# Mutating a nanobody against LptC

The target is the LPS export ABC transporter periplasmic protein LptC: MATFSIERFDAQGRPTARLMGEKLRHYPDTDETEIDTVRLIATGEDGRITHATARRAVALGDGTQVRLEGGAKVVSTGAEGDVVQIEGERLIAYLKERRMVADQPVRVRQGGSEFQADALDFDQTQGQLLLHGRVQARLQPRLAPAPRKPG

The starting nanobody, numbered sequentially along its chain: QVQLVESGGGLVQAGGSLRLACIASGRTFRRYSYAWFRQAPGKEREFVAAINRKDDSTYYGESVKGRFTISRDNAKNTVYLQMNRLKPEDTAVYFCAAGGVVRYGDEVIVLSRFWGQGTQVTVSS

Predicted complex (target, then binder):
Amino acid sequence: MATFSIERFDAQGRPTARLMGEKLRHYPDTDETEIDTVRLIATGEDGRITHATARRAVALGDGTQVRLEGGAKVVSTGAEGDVVQIEGERLIAYLKERRMVADQPVRVRQGGSEFQADALDFDQTQGQLLLHGRVQARLQPRLAPAPRKPG
Amino acid sequence: QVQLVESGGGLVQAGGSLRLACIASGRTFRRYSYAWFRQAPGKEREFVAAINRKDDSTYYGESVKGRFTISRDNAKNTVYLQMNRLKPEDTAVYFCAAGGVVRYGDEVIVLSRFWGQGTQVTVSS
Repeated sequence: MATFSIERFDAQGRPTARLMGEKLRHYPDTDETEIDTVRLIATGEDGRITHATARRAVALGDGTQVRLEGGAKVVSTGAEGDVVQIEGERLIAYLKERRMVADQPVRVRQGGSEFQADALDFDQTQGQLLLHGRVQARLQPRLAPAPRKPG
Repeated sequence: QVQLVESGGGLVQAGGSLRLACIASGRTFRRYSYAWFRQAPGKEREFVAAINRKDDSTYYGESVKGRFTISRDNAKNTVYLQMNRLKPEDTAVYFCAAGGVVRYGDEVIVLSRFWGQGTQVTVSS
């Protein structure tokens, strides 16, 4: 049973992100690796901790880009205890840029409110969330601030 | 497939030196980049050094830079970690891994596909 990892380390050699899973297949022609039972943990500069899981992922050979598939779920908790939850069929993690991107419909929960959108961009370092496309909200009392739309 | 076996660990006094070796079995030694990690009891695994498969560029964590040297010998399918001026805080289990490495700014991303079992290094005062 092979354990596969992709890890990001700071200048002091301390881990700032770790993706773990079971290797399924390597595709030599594209240098991509399929990984089963994927778990990701990442720490942002302000103490934000982000967890992600998926049934499966496809990683580039250098580990800088990982596509989470088969039902991706992200839980990100800021240093002040704020929680953002993201669910979608597919999310792309960019480990260099500390970003997660969805290019397919997603659901987001924050402060008891739910949002749906065609796409999102999540900055894991600062906890900034941008929603794209048709944004719909189901509001709860004492709403969290609405995510920003790009441009 | 690659199997990795580390050797060269042991007990050494502060200021001393050790040379770790990571011997790769299999036919694909040159296909991978290699990295050394270490883990002390109760602590997270820490990146120590890596050597890039394409150009033999080397990368080091700041705590070992200038004291440790990673190198490889393609004829022996072996990656080395020369550790000089050892300190008690270098005490850990050292692991070799094969996969890929890329540097971005002061950070590194290490993809590890195969791991060795580790070798203990203990540095006494």

All structures and changes in binding described here are computed predictions, unconfirmed by measurement.

## I109T

Would I109T, in the binder's CDR3, make a stronger or a weaker candidate than the starting design, our first reference? Weaker, the prediction says.

I109 rests against target residues R8, G63, T64, L95 and K96. Threonine only grazes I6, E7 and R8, so it is probably too short and polar to fill this site.

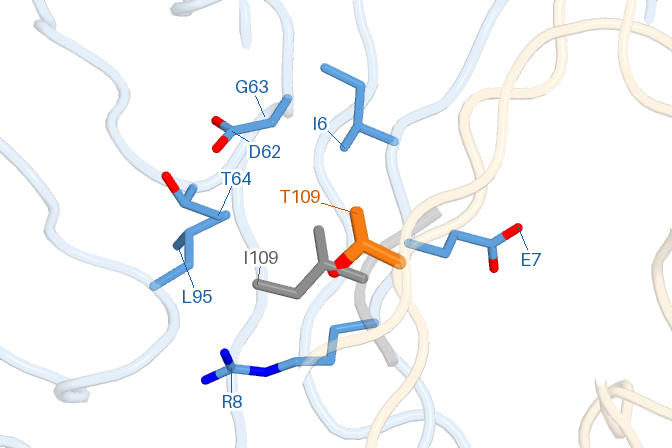
I109T beside target I6, R8, T64 and L95, with the old side chain gray, the new one orange and target residues blue. Each close-up shows one of several predicted models, with close polar atoms joined by dashes; the text counts only contacts that most of the models share.

## I109N

Is I109N, at the same position, best classed as stronger, weaker or unchanged? Its predicted binding is far weaker.

Of isoleucine's partners on the target, asparagine keeps only R8. Its polar amide is likely a poor substitute for hydrocarbon next to L95. The reference keeps I109.

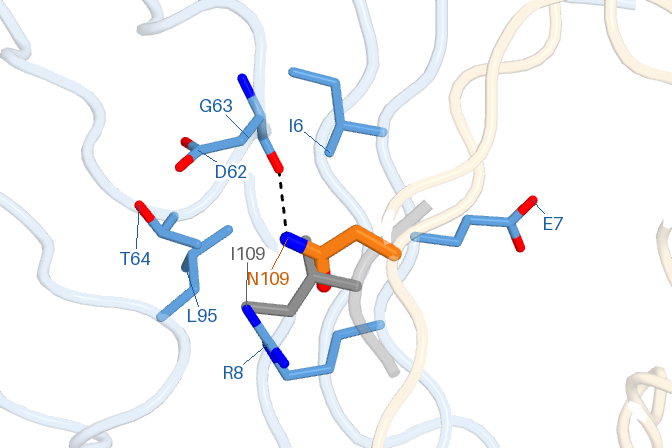
I109N with target R8, G63, T64 and L95.

## V108P

Does V108P, in CDR3, retain, exceed or fall short of the reference's binding? It is predicted to fall far short.

V108 touches target F9 and hydrogen-bonds to it backbone to backbone, helping CDR3 pair with the target's strand. Proline has no backbone NH, and it loses that bond and merely brushes the strand. Binder D106 also loses its backbone bond to target A11, and binder E107 trades its salt bridge with R98 for one with R8. Disrupted strand pairing is the likely cause, and valine stays.

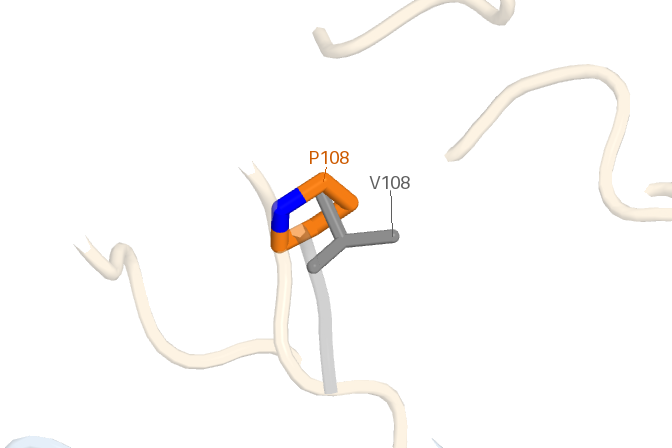
V108P, with the old binder laid onto the new pose and no target residue close enough to be drawn.

## I109L

Will I109L let the binder engage the target more strongly? Yes, according to the prediction.

Leucine keeps target R8, G63, T64 and L95, gives up K96 and adds I6. It is the same size as isoleucine but branches farther from the backbone, which may fit this site better. The variant becomes the reference.

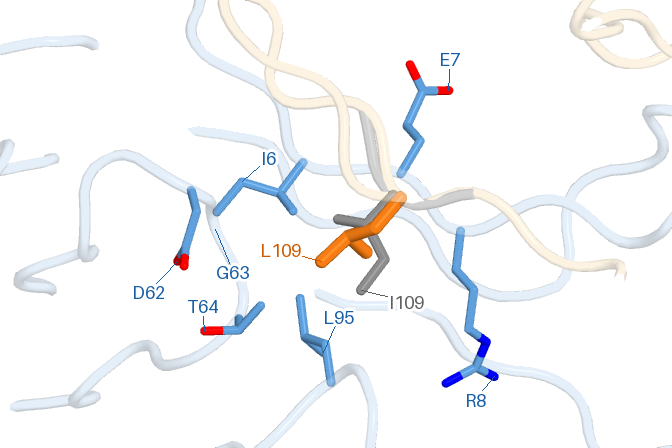
I109L among target I6, R8, G63, T64 and L95.

## R113I

Would R113I, near the end of CDR3, give a stronger or a weaker candidate? Stronger, by the computed result.

R113 touches target F4 and hydrogen-bonds to H26, but holds its positive charge near target K23. Isoleucine gives up the hydrogen bond and nestles against F4, K23 and H26, while binder V102 and F114 gain contact with target T64 and H26, respectively. Replacing charge repulsion with nonpolar contact plausibly explains the gain. The reference now carries I109L and R113I.

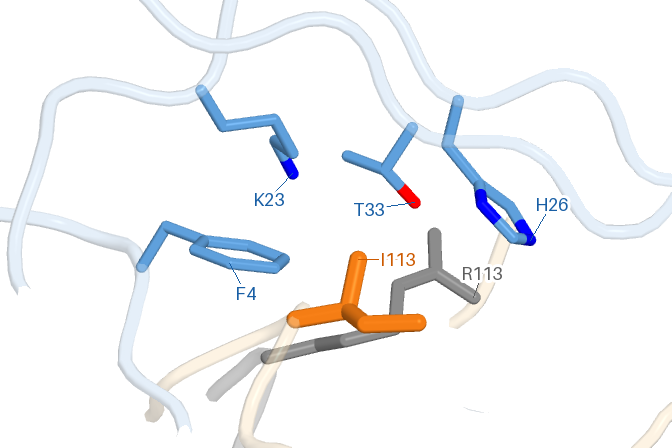
R113I beside target F4, K23 and H26.

## L109F

Where does L109F belong: stronger binder, weaker binder or no change? Essentially no change is predicted.

Like leucine, phenylalanine touches target R8, T64 and L95, and it also reaches K96. Elsewhere, gains such as a salt bridge from binder E107 to target R8 come with losses such as binder V102's contact with T64. The site seems to accept a nonpolar ring without rewarding it, so L109 stays.

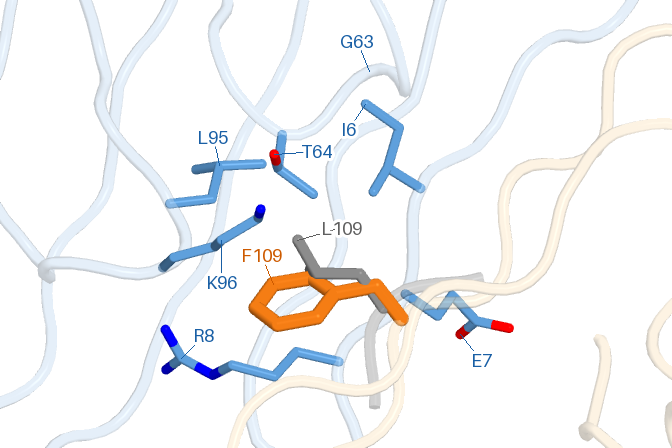
L109F with target R8, T64, L95 and K96.

## E107V

Does E107V, in CDR3, match, surpass or trail the reference? It trails far behind in predicted binding.

E107 forms a salt bridge with target R98, although it also lies near the like-charged target E45. Valine removes both interactions and leans on R8 instead, and binder V108 loses its packing with target F9. The bridge appears to be worth much more than relief from the repulsion. The mutation is dropped.

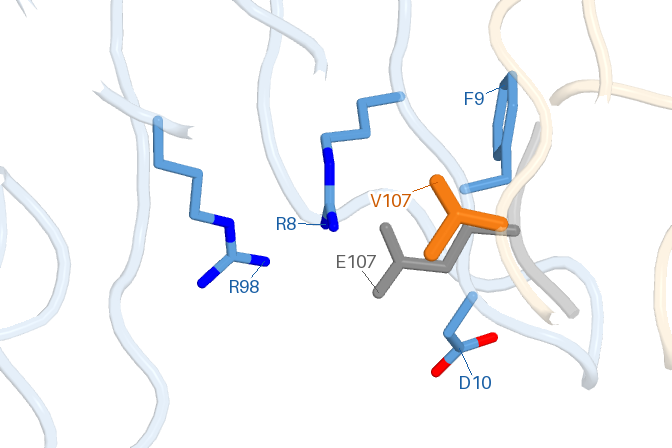
E107V near target R8, F9 and R98.

## E107M

Will E107M give the binder a firmer hold on the target? No, a far weaker one is predicted.

Methionine is closer to glutamate in length and lies along target R8, F9 and D10, but it cannot form the salt bridge with R98. Added surface contact apparently does not replace the negative charge. E107 remains.

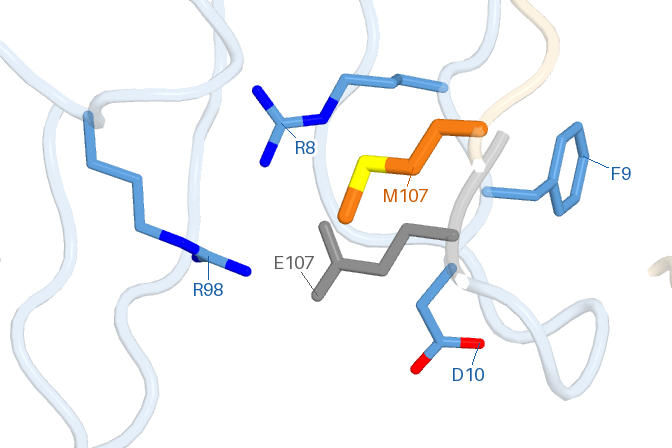
E107M with target R8, F9, D10 and R98.

## L109Y

Would L109Y be a stronger or a weaker candidate than the reference? Far weaker, as modelled.

Tyrosine keeps leucine's contacts with target R8, T64 and L95, adds K96 and hydrogen-bonds to the L95 backbone, while binder V108 loses its packing with target F9. These contacts do not readily explain so large a drop. Since phenylalanine is tolerated, the extra hydroxyl may be costly to bury or may crowd the site. Leucine is kept.

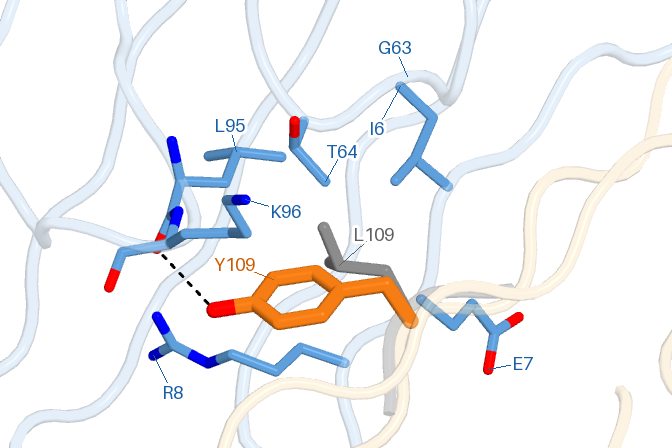
L109Y beside target R8, T64, L95 and K96.

## L111Y

Should L111Y, in CDR3, be sorted as stronger, weaker or unchanged? Its predicted binding is about unchanged.

L111 touches target F4, I6 and D62. Tyrosine keeps I6 and D62 but loses F4, and binder K65 gains a hydrogen bond to the backbone of target Q12. The larger side chain seems to fit without adding anything, and the reference stands.

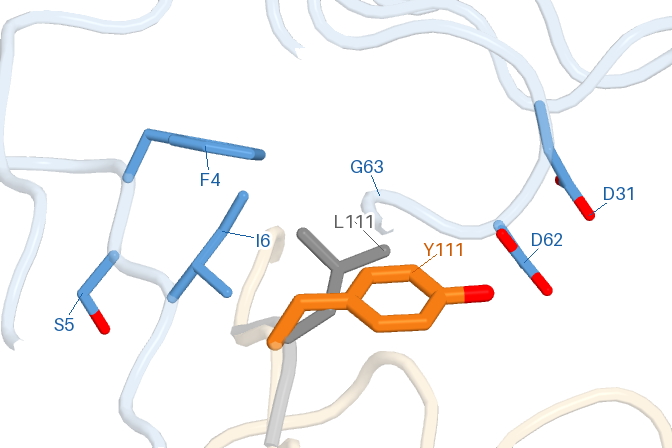
L111Y with target F4, I6 and D62.

## L111N

Does L111N retain, exceed or fall short of the reference's binding? It is predicted to roughly retain it.

Asparagine touches only target I6, losing F4 and D62. With both a large ring and a small amide tolerated, this side chain probably contributes little, despite leucine's contacts. The reference keeps L111.

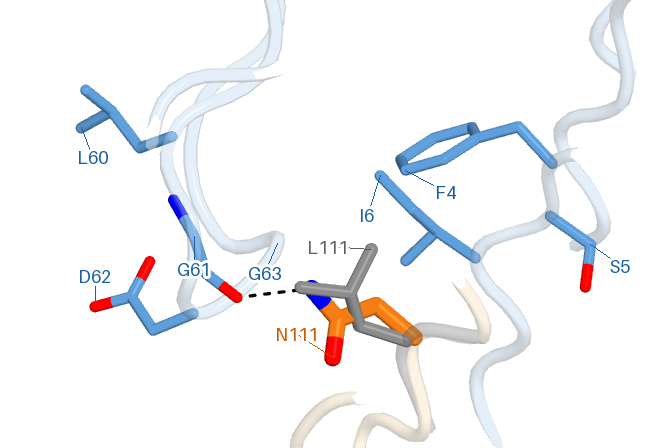
L111N near target F4, I6 and D62.

## R31L, E107D and I113L

Will R31L in CDR1, together with E107D and I113L in CDR3, strengthen the binder's engagement? No, it is predicted to weaken.

R31 touches target P28 and hydrogen-bonds to its backbone, whereas L31 finds no lasting partner. D107 keeps the salt bridge with target R98 and adds one with R8, along with contacts to F9 and A11. L113 keeps target F4, reaches T33 and bonds through its backbone to K23, but neither it nor binder F114 now lies against H26.

The losses at P28 or H26 could be responsible, but the mutations arrive together, so none can be singled out. None is carried forward.

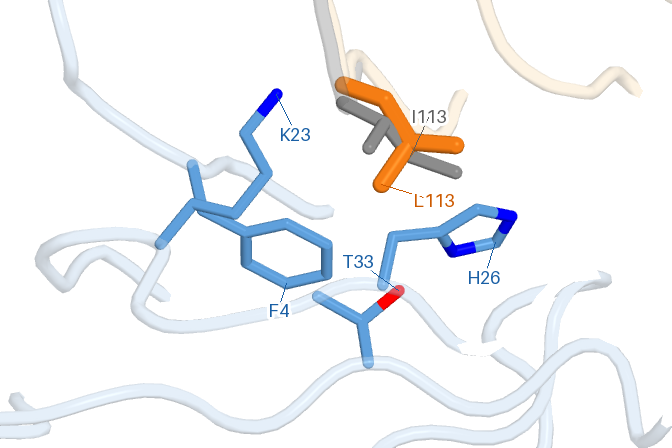
I113L with target F4, K23, H26 and T33.

## E107K

Would E107K make the binder a stronger or a weaker candidate? Far weaker, the prediction suggests.

The variant cannot be placed on the target with confidence, so its contacts are unknown. Lysine would put a positive charge where glutamate pairs with target R98, and repulsion is a reasonable inference. Glutamate stays.

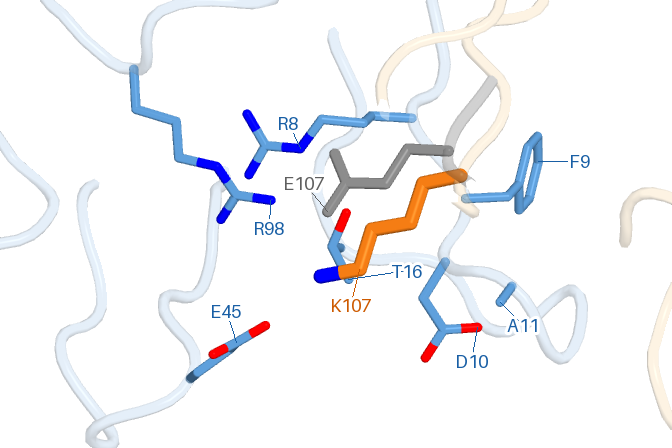
E107K laid onto the earlier design's pose, near target R8, E45 and R98.

## V102H, D106T and V108Y

Do the CDR3 mutations V102H, D106T and V108Y together yield a stronger binder, a weaker one or no change? A stronger binder is predicted.

H102 keeps valine's contact with target T64 but not D62. T106 preserves the backbone bond to target A11 while losing aspartate's packing there. Y108, like valine, both touches target F9 and bonds to its backbone. In the binder's framework, R45 gains contact with target M1 and a hydrogen bond to the A2 backbone, and E62 gains a backbone bond to target G13.

The strand pairing survives, and the framework contacts may help, but no single mutation can be credited. All three join the reference.

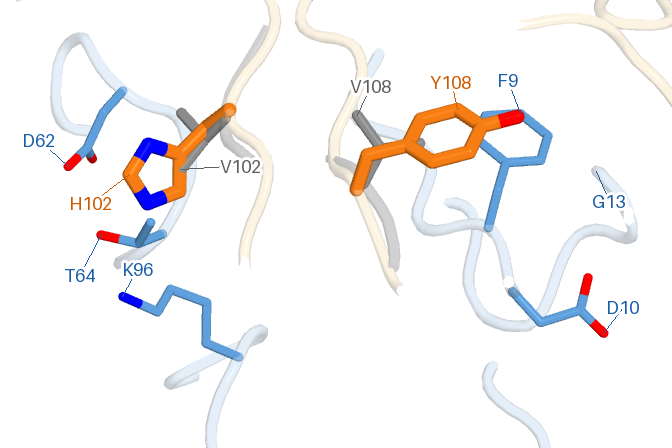
V108Y and V102H with target F9, D62 and T64.

## Y104R

Does Y104R, in CDR3, keep, improve on or fall below the reference's binding? It falls far below in the prediction.

Y104 lies against target R8 and K96. Arginine instead meets target D62 and hydrogen-bonds to its backbone. Binder E107 switches its salt bridge from target R98 to R8, and binder R45 loses target M1 and A2. A ring probably suits the long hydrocarbon stems of R8 and K96 better than another positive charge does. Y104 is kept.

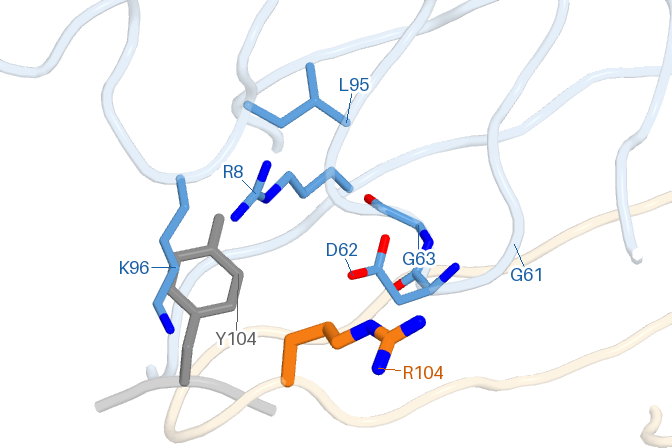
Y104R among target R8, D62 and K96.

## What LptC wants from a binder

The best design carries V102H, D106T, V108Y, I109L and R113I. It is predicted to bind far better than the start, with a confidently modelled interface.

Its sequence is: QVQLVESGGGLVQAGGSLRLACIASGRTFRRYSYAWFRQAPGKEREFVAAINRKDDSTYYGESVKGRFTISRDNAKNTVYLQMNRLKPEDTAVYFCAAGGVHRYGTEYLVLSIFWGQGTQVTVSS

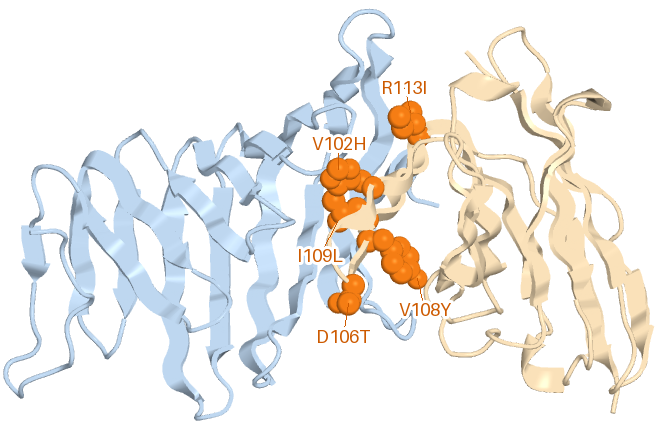
The final complex, with the target pale blue, the binder pale orange and side chains that differ from the start as orange spheres.

The predictions favor a CDR3 that pairs with the target's N-terminal strand, with binder positions 106, 108, 110 and 112 bonding backbone to backbone with target A11, F9, E7 and S5. Valine and tyrosine both preserve that pairing at 108, whereas proline disrupts it.

Among binder side chains, they favor a negative charge at 107 facing target R98, and tyrosine at 104 against R8 and K96. Position 109, beside target T64 and L95, prefers a sizeable, wholly nonpolar residue such as leucine or phenylalanine. Position 113 does better with isoleucine than arginine against target F4, K23 and H26, while 111 is permissive.

The predictions argue against polar groups at 109, removing the acid at 107, and positive charges at 104, 107 or 113, where the target presents basic residues of its own.